The target was the universal stress protein UspA from Natrialba, possibly a single domain of it.

Target sequence: MYDTLLVGVDGSDFAQKALEHAVELSQAVGATLHVITVVDSTANPMRFSVTEVDELNQAKATLIENITKTTGNDDITAEVRRGDPADALLAYAAEIDADLILVGQSGAGQLEATIFGRTTEQLAEQTQIPLTIVPLSNED

Starting antibody Fv, numbered sequentially along each chain: VH: QVQLQESGPGLVKPSETLSLTCTVSGGSIRYDDSSWIRQPPGKGLEWIGYINYSGRTDYNPSLRSRVTISVDTSKNQFSLKLSSVTAADTAVYYCARTEEDYGEDYVLELIWGQGTMVTVSS VL: DIQMTQSPSSLSASVGDRVTITCQASQDVKKYLNWYQQKPGKAPKLLIYDADKLQTGVPSRFSGSGSGTDFTFTISSLQPEDIATYYCQQSYSVPVTFGLGTKVDIK

Folding the sequences together gives this model.
């Protein structure tokens, strides 16, 4: 059923739980796992900036470090994208023909007035493939 | 390497629609911003508009009412339509992309096509 | 719209001369400023991005400087193959806008 999994991460505790869950699921069903982080940026067309290049490379290095620390395994595909998080996740999911998207209940910068983060809400409204929303532990 | 090639009719009659296609080879259109730029003979460059990886567009206000940019990801192409053309629309038309390569290191490159001359004449 | 005022509109210099071209933006564009070389019948070629960063494969005699509204492009020692028209371009805001160009010739 599930051959290719995609999990979105942003450095939050919610995203870390989503990553841990995605790793366990991929091992249990023998699926390929892709982990993506999205640098939220509103770049203009034909723009070129060293700061943005450095930011993307740092984000990827941080993602790889997290995956290695979490799993001890570097067979997992690490990806970085730029743009709106929900749009980028859905676009990458389509590119890799993902069977399931996993995200945390919320992310970095959560507003207290909402139960779900903005990216998670947008994904729930727009996704054409199954979405798993991973909460924090029961104590929370 | 990534290359861009414009194609389309070189001659268009006044009041008709100018239609051009840019074909991307060596890269994927789904991750990058794609622009059209034009240059009238002997004059400077004018940005027409762009379409991003998610299909969102923005156009130069001076042309907005006449411009449509679209993408066909299955053919790795993006297109320009400019309606109601006049002699003032005679120009070399270029496509350009900010190419992002998400390999081991993130690499960013700005690539232009060779350009195609479009003449608007009765 | 952000207007880009480029000076001079043309110049002639000898092989080996230092050439300087300026570009002034009507509003602050930070460092989002490109410089292009365009030879007759060819597409523009990116030389300098982010105001002062040299694109890969571009000879080191080309350089750029500035931020905000005032930008400078320099060819430290003009070569015969540098005969071209040079354009600045801002990408700070939409619409993306270009200078009118500077034609560089060898005298």
């Amino acid at each position: 059923m599930y051959d290719t999994l995609l999990v979105g991460v942003d450095g939050s505790d919610f995203a870390q739980k989503a990553l841990e869950h995605a790793v366990e699921l991929s091992q249990a069903v023998g699926a390929t796992l892709h982990v993506i982080t999205v640098v939220d940026s509103t770049a203009n067309p034909m723009r070129f900036s060293v700061t943005e290049v450095d930011e993307l490379n740092q984000a990827k290095a941080t993602l790889i470090e997290n995956i290695t620390k979490t799993t001890g395994n570097d067979d997992i595909t690490a990806e970085v994208r730029r743009g709106d998080p929900a749009d980028a996740l859905l676009a990458y999911a389509a590119e890799i023909d993902a069977d399931l998207i996993l995200v945390g209940q919320s992310g970095a910068g959560q507003l207290e007035a909402t139960i779900f983060g903005r990216t998670t809400e947008q994904l729930a409204e727009q996704t054409q493939i199954p979405l798993t929303i991973v909460p924090l532990s029961n104590e929370d | 390497q990534v290359q861009l090639q414009e194609s389309g009719p070189g001659l268009v009659k006044p009041s008709e629609t100018l239609s051009l296609t840019c074909t991307v080879s060596g890269g994927s259109i789904r991750y990058d911003d794609s622009s059209w730029i034009r240059q009238p003979p002997g004059k400077g460059l004018e940005w027409i508009g762009y379409i991003n990886y998610s299909g969102r567009t923005d156009y130069n206000p001076s042309l907005r009412s006449r411009v449509t940019i679209s993408v066909d990801t299955s053919k790795n192409q993006f297109s320009l339509k400019l309606s109601s053309v006049t002699a003032a629309d005679t120009a070399v038309y270029y496509c350009a992309r900010t190419e992002e390569d998400y390999g081991e290191d993130y690499v960013l490159e700005l690539i232009w096509g060779q350009g195609t001359m479009v003449t608007v004449s009765s | 719209d952000i207007q880009m005022t480029q000076s001079p509109s043309s110049l002639s210099a000898s092989v080996g001369d230092r050439v300087t071209i300026t570009c002034q933006a009507s509003q602050d564009v930070k460092k989002y400023l490109n410089w292009y070389q365009q030879k007759p019948g060819k597409a523009p070629k990116l030389l300098i991005y982010d105001a002062d960063k040299l694109q890969t494969g571009v000879p080191s005699r080309f350089s750029g400087s500035g931020s905000g509204t005032d930008f400078t492009f320099t060819i430290s020692s003009l070569q015969p193959e540098d005969i071209a028209t040079y354009y600045c371009q801002q990408s700070y805001s939409v619409p993306v806008t270009f200078g009118l160009g500077t034609k560089v010739d060898i005298k």

Every structure and binding outcome described here was computed, and none was measured.

The first design made the substitution VL Val94→Thr in CDR-L3. The starting antibody, which served as the template, could not be placed reliably on the target, so the valine's contacts were unknown. Predicted binding was essentially unchanged, and the template was kept. The threonine rested against target Pro45, with no evident advantage.

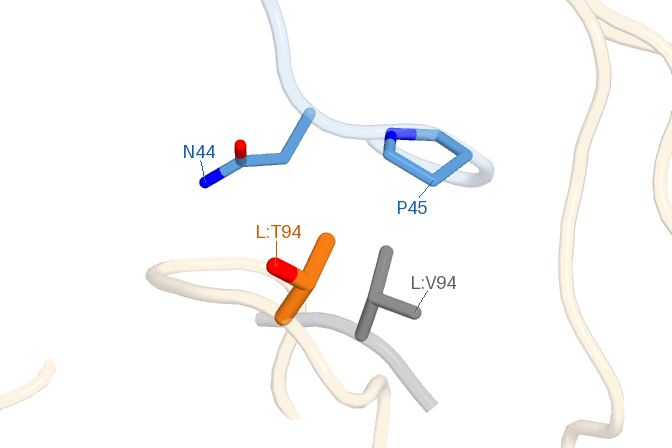
VL Val94→Thr is shown near target Asn44 and Pro45, with the old side chain gray, the new one orange and the target residues blue. Here and below, any dashes link polar atoms that lie close in one sampled model; only those that persist from model to model count as bonds in the text.

The second design combined VH Ser54→Gly/Glu100→Pro/Tyr106→Arg, spanning CDR-H2 and CDR-H3, again with no known contacts for the old residues. The set was predicted to diminish binding and was dropped. Glycine loosens a backbone and proline restricts it, but without a dependable pose the cause remained unclear.

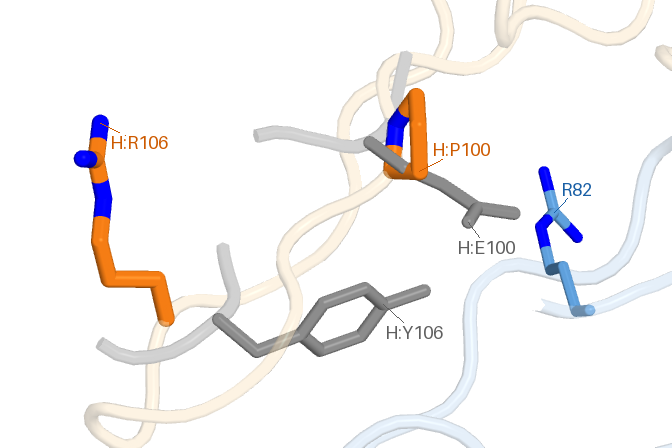
VH Glu100→Pro/Tyr106→Arg appear near target Arg82, with the old binder overlaid on the new pose.

The third design changed one CDR-H3 residue, VH Val107→Thr, whose original contacts were likewise unknown. This substitution was predicted to boost binding, and the design became the template. The antibody now had a defined pose, although the threonine made no consistent contact with the target. Replacing a methyl group with a hydroxyl may have helped indirectly, through the loop's shape or solvation.

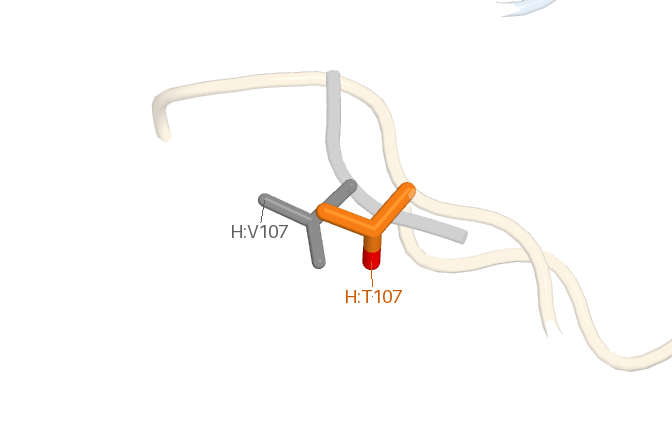
VH Val107→Thr is shown with no target residue near enough to draw.

The fourth design joined VH Tyr102→Leu with VL Lys53→Asn/Val94→Ile. The tyrosine had packed against target Val80 and Arg81 and hydrogen-bonded to the target Arg82 backbone, while the lysine had contacted target Val50 and the valine had grazed target Asn44. Together the changes diminished predicted binding, so the template stayed. The leucine only brushed target Lys60, the asparagine scarcely reached target Val50, and VL Tyr49 lost its packing there. New contacts, from VL Ile94 to target Pro45 and VH Leu110 to target Phe48, apparently did not compensate.

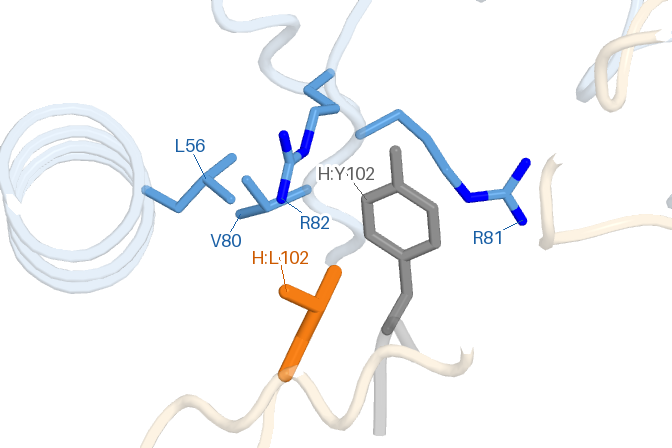
VH Tyr102→Leu is shown with target Leu56, Val80, Arg81 and Arg82.

The fifth design carried VH Tyr102→Trp/Tyr106→Leu and VL Asp50→Ile. VH Tyr102 had lain along the target's Val80–Arg82 strand. VH Tyr106 had packed against target Val53 and Leu56 and hydrogen-bonded to target Arg82 and, through its backbone, target Asn57. The aspartate had hydrogen-bonded to target Ser49 and the Val50 backbone. The combination was predicted to diminish binding greatly and was discarded. No reliable pose remained, perhaps because three hydrogen-bonding side chains were replaced at once.

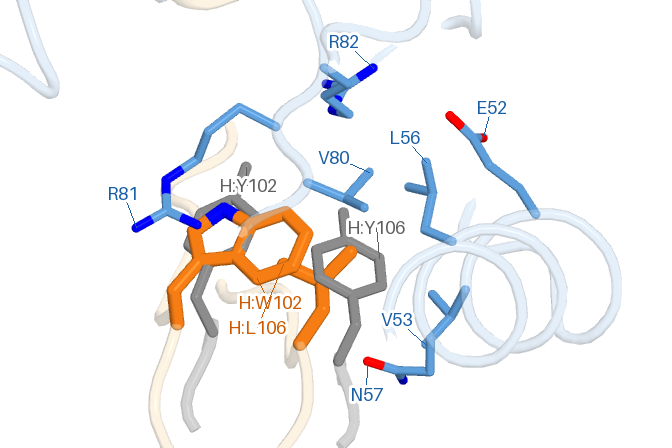
VH Tyr102→Trp/Tyr106→Leu appear among target Val53, Leu56, Asn57 and Val80–Arg82.

In the sixth design, VH Glu100→Gln/Leu110→Ala accompanied VL Ser91→Arg. The glutamate had formed a salt bridge with target Arg82, the leucine had contacted target Met46, and the serine's backbone had hydrogen-bonded to target Asn44 and Arg47. Predicted binding was sharply diminished, leaving the template in place. The antibody no longer settled into a clear position. A lost charge pair, reduced hydrophobic packing and a bulky positive group beside target Arg47 were all plausible causes.

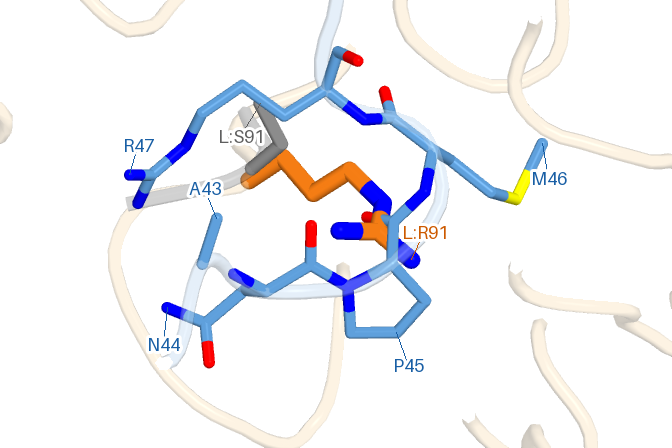
VL Ser91→Arg is overlaid on the template's pose beside target Ala43–Arg47.

The seventh design introduced VH Tyr102→Asn and VL Gln55→Glu/Val94→Phe. The tyrosine had engaged target Val80–Arg82, whereas the glutamine and valine had only skimmed target Phe48 and Asn44, respectively. These substitutions were predicted to diminish binding severely and were not kept. No contacts could be assigned with confidence, though asparagine was probably too small to reproduce the ring's packing.

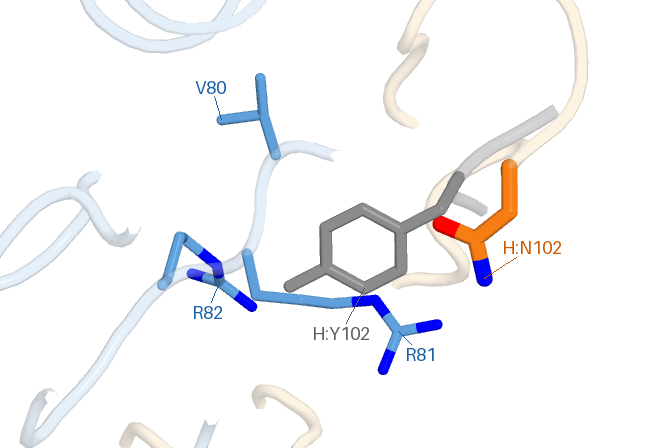
VH Tyr102→Asn is shown beside target Val80, Arg81 and Arg82.

The eighth design comprised VH Tyr50→Arg/Ser54→Lys/Leu108→Asp. The tyrosine had rested on target Pro45, the serine had hydrogen-bonded to target Asp87, and the leucine had sat against target Phe48 and Val53. Modelled binding diminished greatly, and the template was retained. The pose became uncertain. Placing charges against nonpolar surfaces likely cost hydration without supplying partners, although no single substitution could be blamed.

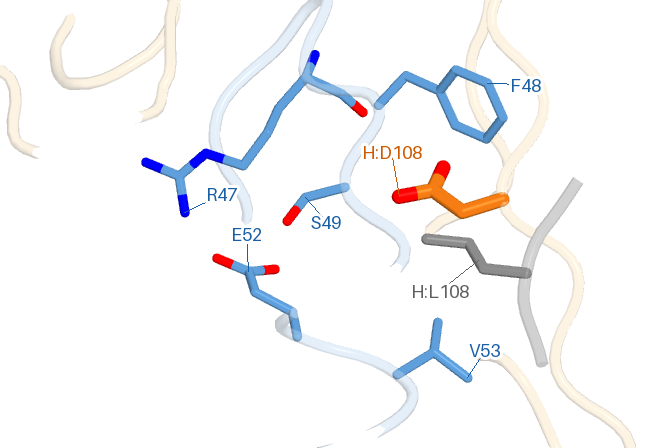
VH Leu108→Asp appears with target Arg47, Phe48, Ser49, Glu52 and Val53.

The ninth design made VH Arg56→Gly/Tyr102→Trp/Leu108→Gly. The arginine had formed salt bridges with target Asp84 and Asp87, the tyrosine had lined target Val80–Arg82, and the leucine had met target Phe48 and Val53. This set, too, was predicted to diminish binding greatly and was dropped. It gave no trustworthy pose, possibly because the glycines removed charge pairing and packing while loosening two loops.

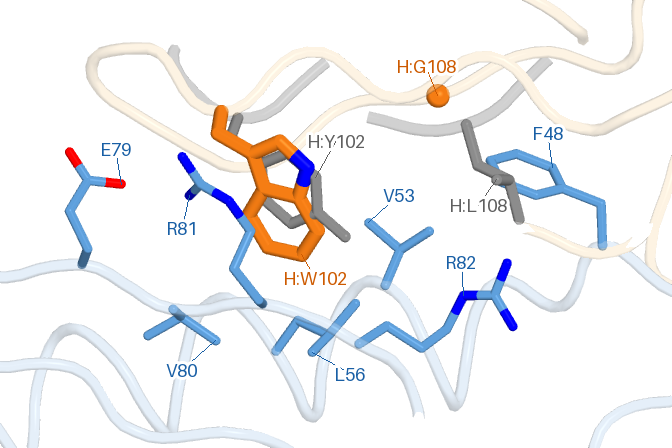
VH Tyr102→Trp/Leu108→Gly are shown with target Phe48, Val53, Leu56 and Glu79–Arg82.

The tenth design paired VH Asp32→Gly/Arg56→Lys with VL Ser91→Ala. The aspartate had made no lasting target contact, the arginine had bridged to target Asp84 and Asp87, and the serine had engaged target Asn44 and Arg47. The combination was predicted to boost binding greatly, and all three substitutions entered the template. The glycine also lacked a stable contact, the lysine kept the bridge to target Asp87, and the alanine kept the packing and backbone hydrogen bond with target Arg47. VH Asp33 gained contact with target Pro45, while VL Lys53 left target Val50. These contacts did not readily explain so large a gain, although the glycine may have let CDR-H1 fit more comfortably.

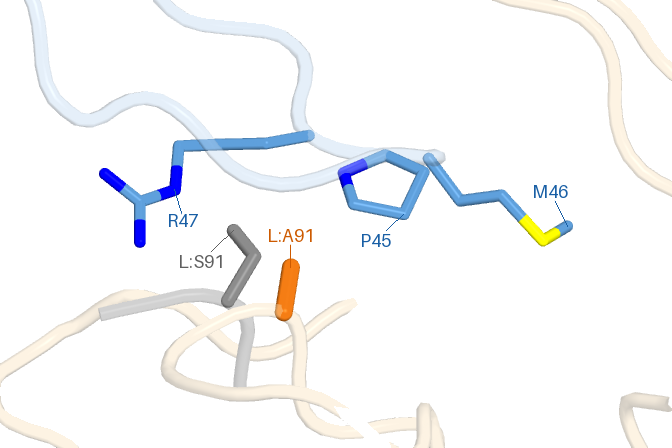
VL Ser91→Ala appears beside target Pro45, Met46 and Arg47.

The eleventh design contained only VH Tyr106→Gly, at the residue that had packed against target Val53 and Leu56 and hydrogen-bonded to target Asn57 and Arg82. On its own, this substitution was predicted to diminish binding greatly, so the tyrosine stayed. No dependable pose survived. The tyrosine probably tied the target's helix and strand to CDR-H3, and glycine may also have made the loop too mobile.

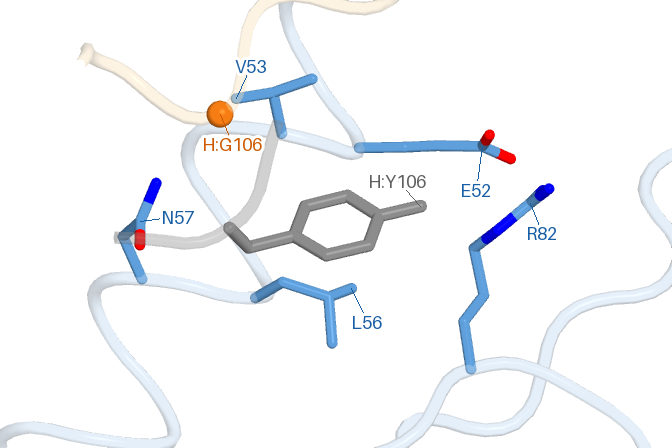
VH Tyr106→Gly is overlaid on the template's pose with target Glu52, Val53, Leu56, Asn57 and Arg82.

The twelfth design combined VH Asp33→Leu/Tyr50→Ile with VL Ala91→Gly. Both VH residues had contacted target Pro45, and the alanine had held target Arg47. Predicted binding was much diminished, and the design was set aside. The pose shifted: the leucine met target Met46, the isoleucine met target Met46 and Phe48, and the glycine made a backbone-to-backbone hydrogen bond with target Phe48. Other VH residues gathered around that phenylalanine, while VH Ser35 and Ile37 lost target Met46 and VH Tyr31 lost its packing against target Glu95. The new hydrophobic contacts seemed a poor exchange for the original fit.

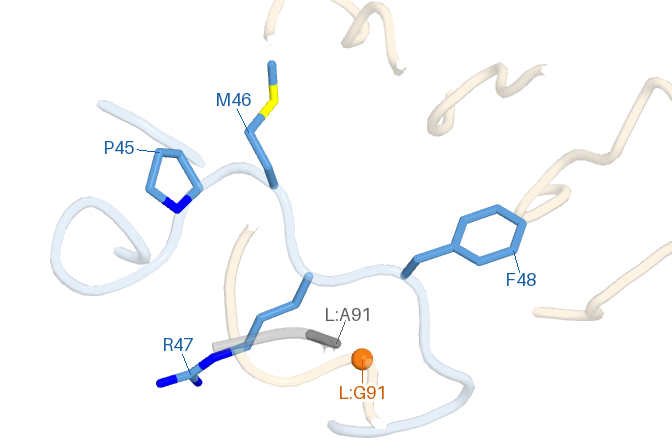
VL Ala91→Gly is shown with target Pro45–Phe48.

The thirteenth design carried VH Tyr31→Val/Ser35→Gln/Tyr53→His. VH Tyr31 had hydrogen-bonded to target Glu95, and the serine had touched target Met46. VH Tyr53 had covered target Asp87, Ala88 and Ala91 and hydrogen-bonded to the target Asp84 backbone. The changes greatly diminished computed binding, and the template stood. The glutamine reached target Pro45 and Met46, but neither valine nor histidine held a contact, and VH Ile37, Trp47 and Ser54 lost packing. Releasing the target helix around Ala91 probably outweighed gains elsewhere, such as VL Leu46 meeting target Phe48.

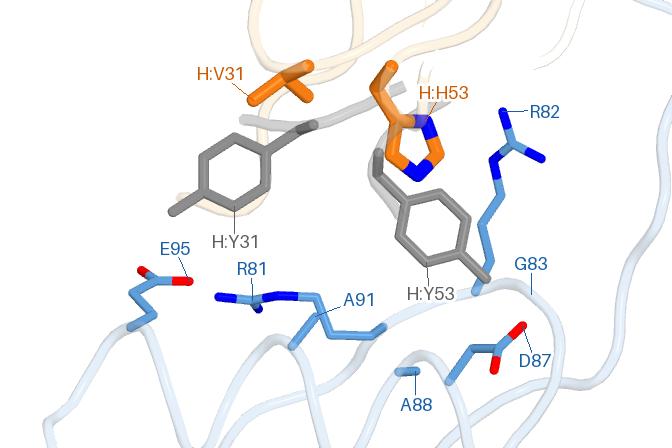
VH Tyr31→Val/Tyr53→His appear with target Arg81–Gly83, Asp87, Ala88, Ala91 and Glu95.

The fourteenth design brought together VH Thr98→His/Tyr106→His and VL Tyr92→Arg. The threonine had hydrogen-bonded to the target Met46 backbone, VH Tyr106 had spanned target Val53, Leu56, Asn57 and Arg82, and the VL Tyr92 backbone had bonded to target Asn44 and Arg47. Predicted to diminish binding greatly, these substitutions were not carried forward. VH His98 bonded to target Arg82 and the Arg47 backbone, and VH Asp33 traded target Pro45 for a salt bridge with target Arg82. However, VH His106 lost target Val53 and Arg82, and VL Arg92 kept only target Asn44. The added polar contacts apparently could not replace those lost.

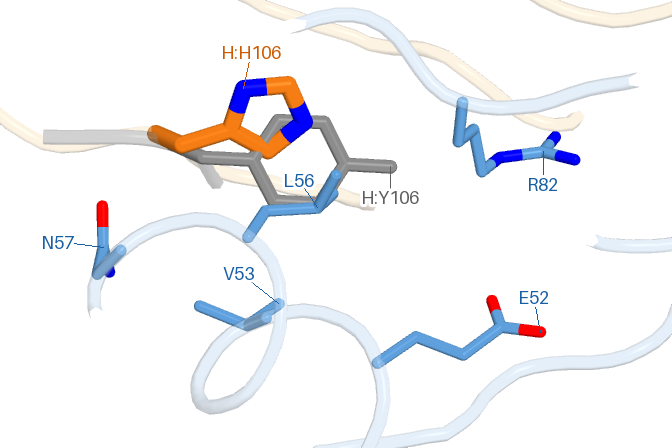
VH Tyr106→His is shown among target Glu52, Val53, Leu56, Asn57 and Arg82.

The fifteenth design made VH Asp33→Tyr/Leu108→Ser and VL Ala91→Ser. The aspartate had touched target Pro45, the leucine target Phe48 and Val53, and the alanine target Arg47. Predicted binding stayed about level, and the template was kept. The tyrosine covered target Ala43 and Pro45, VH Ser108 retained only target Phe48, and VL Ser91 added packing against target Asn44. Several hydrogen bonds rearranged, and the one from VH Tyr106 to target Arg82 disappeared. Gains and losses may have cancelled.

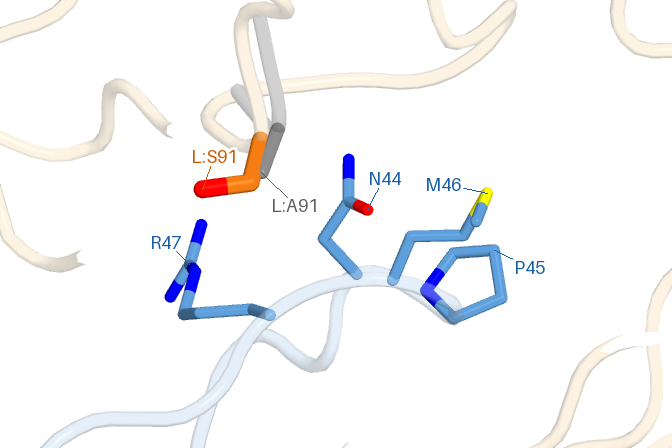
VL Ala91→Ser appears beside target Asn44–Arg47.

The best design overall was the tenth, carrying VH Asp32→Gly/Arg56→Lys/Val107→Thr and VL Ser91→Ala. Together these were predicted to boost binding greatly over the start, with moderate confidence in the modelled interface.

Its sequence was: VH: QVQLQESGPGLVKPSETLSLTCTVSGGSIRYGDSSWIRQPPGKGLEWIGYINYSGKTDYNPSLRSRVTISVDTSKNQFSLKLSSVTAADTAVYYCARTEEDYGEDYTLELIWGQGTMVTVSS VL: DIQMTQSPSSLSASVGDRVTITCQASQDVKKYLNWYQQKPGKAPKLLIYDADKLQTGVPSRFSGSGSGTDFTFTISSLQPEDIATYYCQQAYSVPVTFGLGTKVDIK

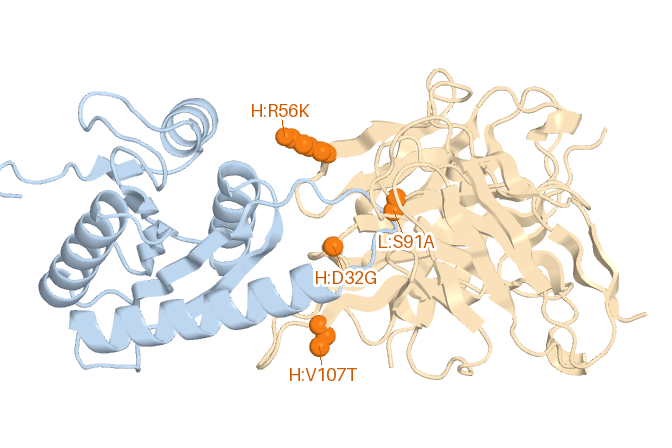
The whole complex is shown with the target pale blue, the binder pale orange and the side chains that differ from the start as orange spheres.

The predictions favored a binder that enclosed the target's Asn44–Phe48 loop between both chains. Aromatic and aliphatic side chains suited target Pro45 (VH Trp47 and Tyr50, VL Val94 and Val96) and target Met46 (VH Ile37, Leu110 and Trp112). A small alanine or serine at VL 91 fitted beside target Arg47.

Around that center, they favored tyrosines, which combine packing with hydrogen bonding. The clearest case was VH Tyr106, while support for VH Tyr31, Tyr53 and Tyr102 came only from combined substitutions. The preferred design also matched charges, setting VH Glu100 against target Arg82 and VH Lys56 against target Asp87. Threonine was favored over valine at VH 107 despite having no steady contact.

The predictions argued against removing those tyrosines and, less certainly, against arginine or glycine at VL 91, arginine or isoleucine at VH 50, and aspartate or glycine at VH 108, where leucine fitted and serine was tolerated in one combination.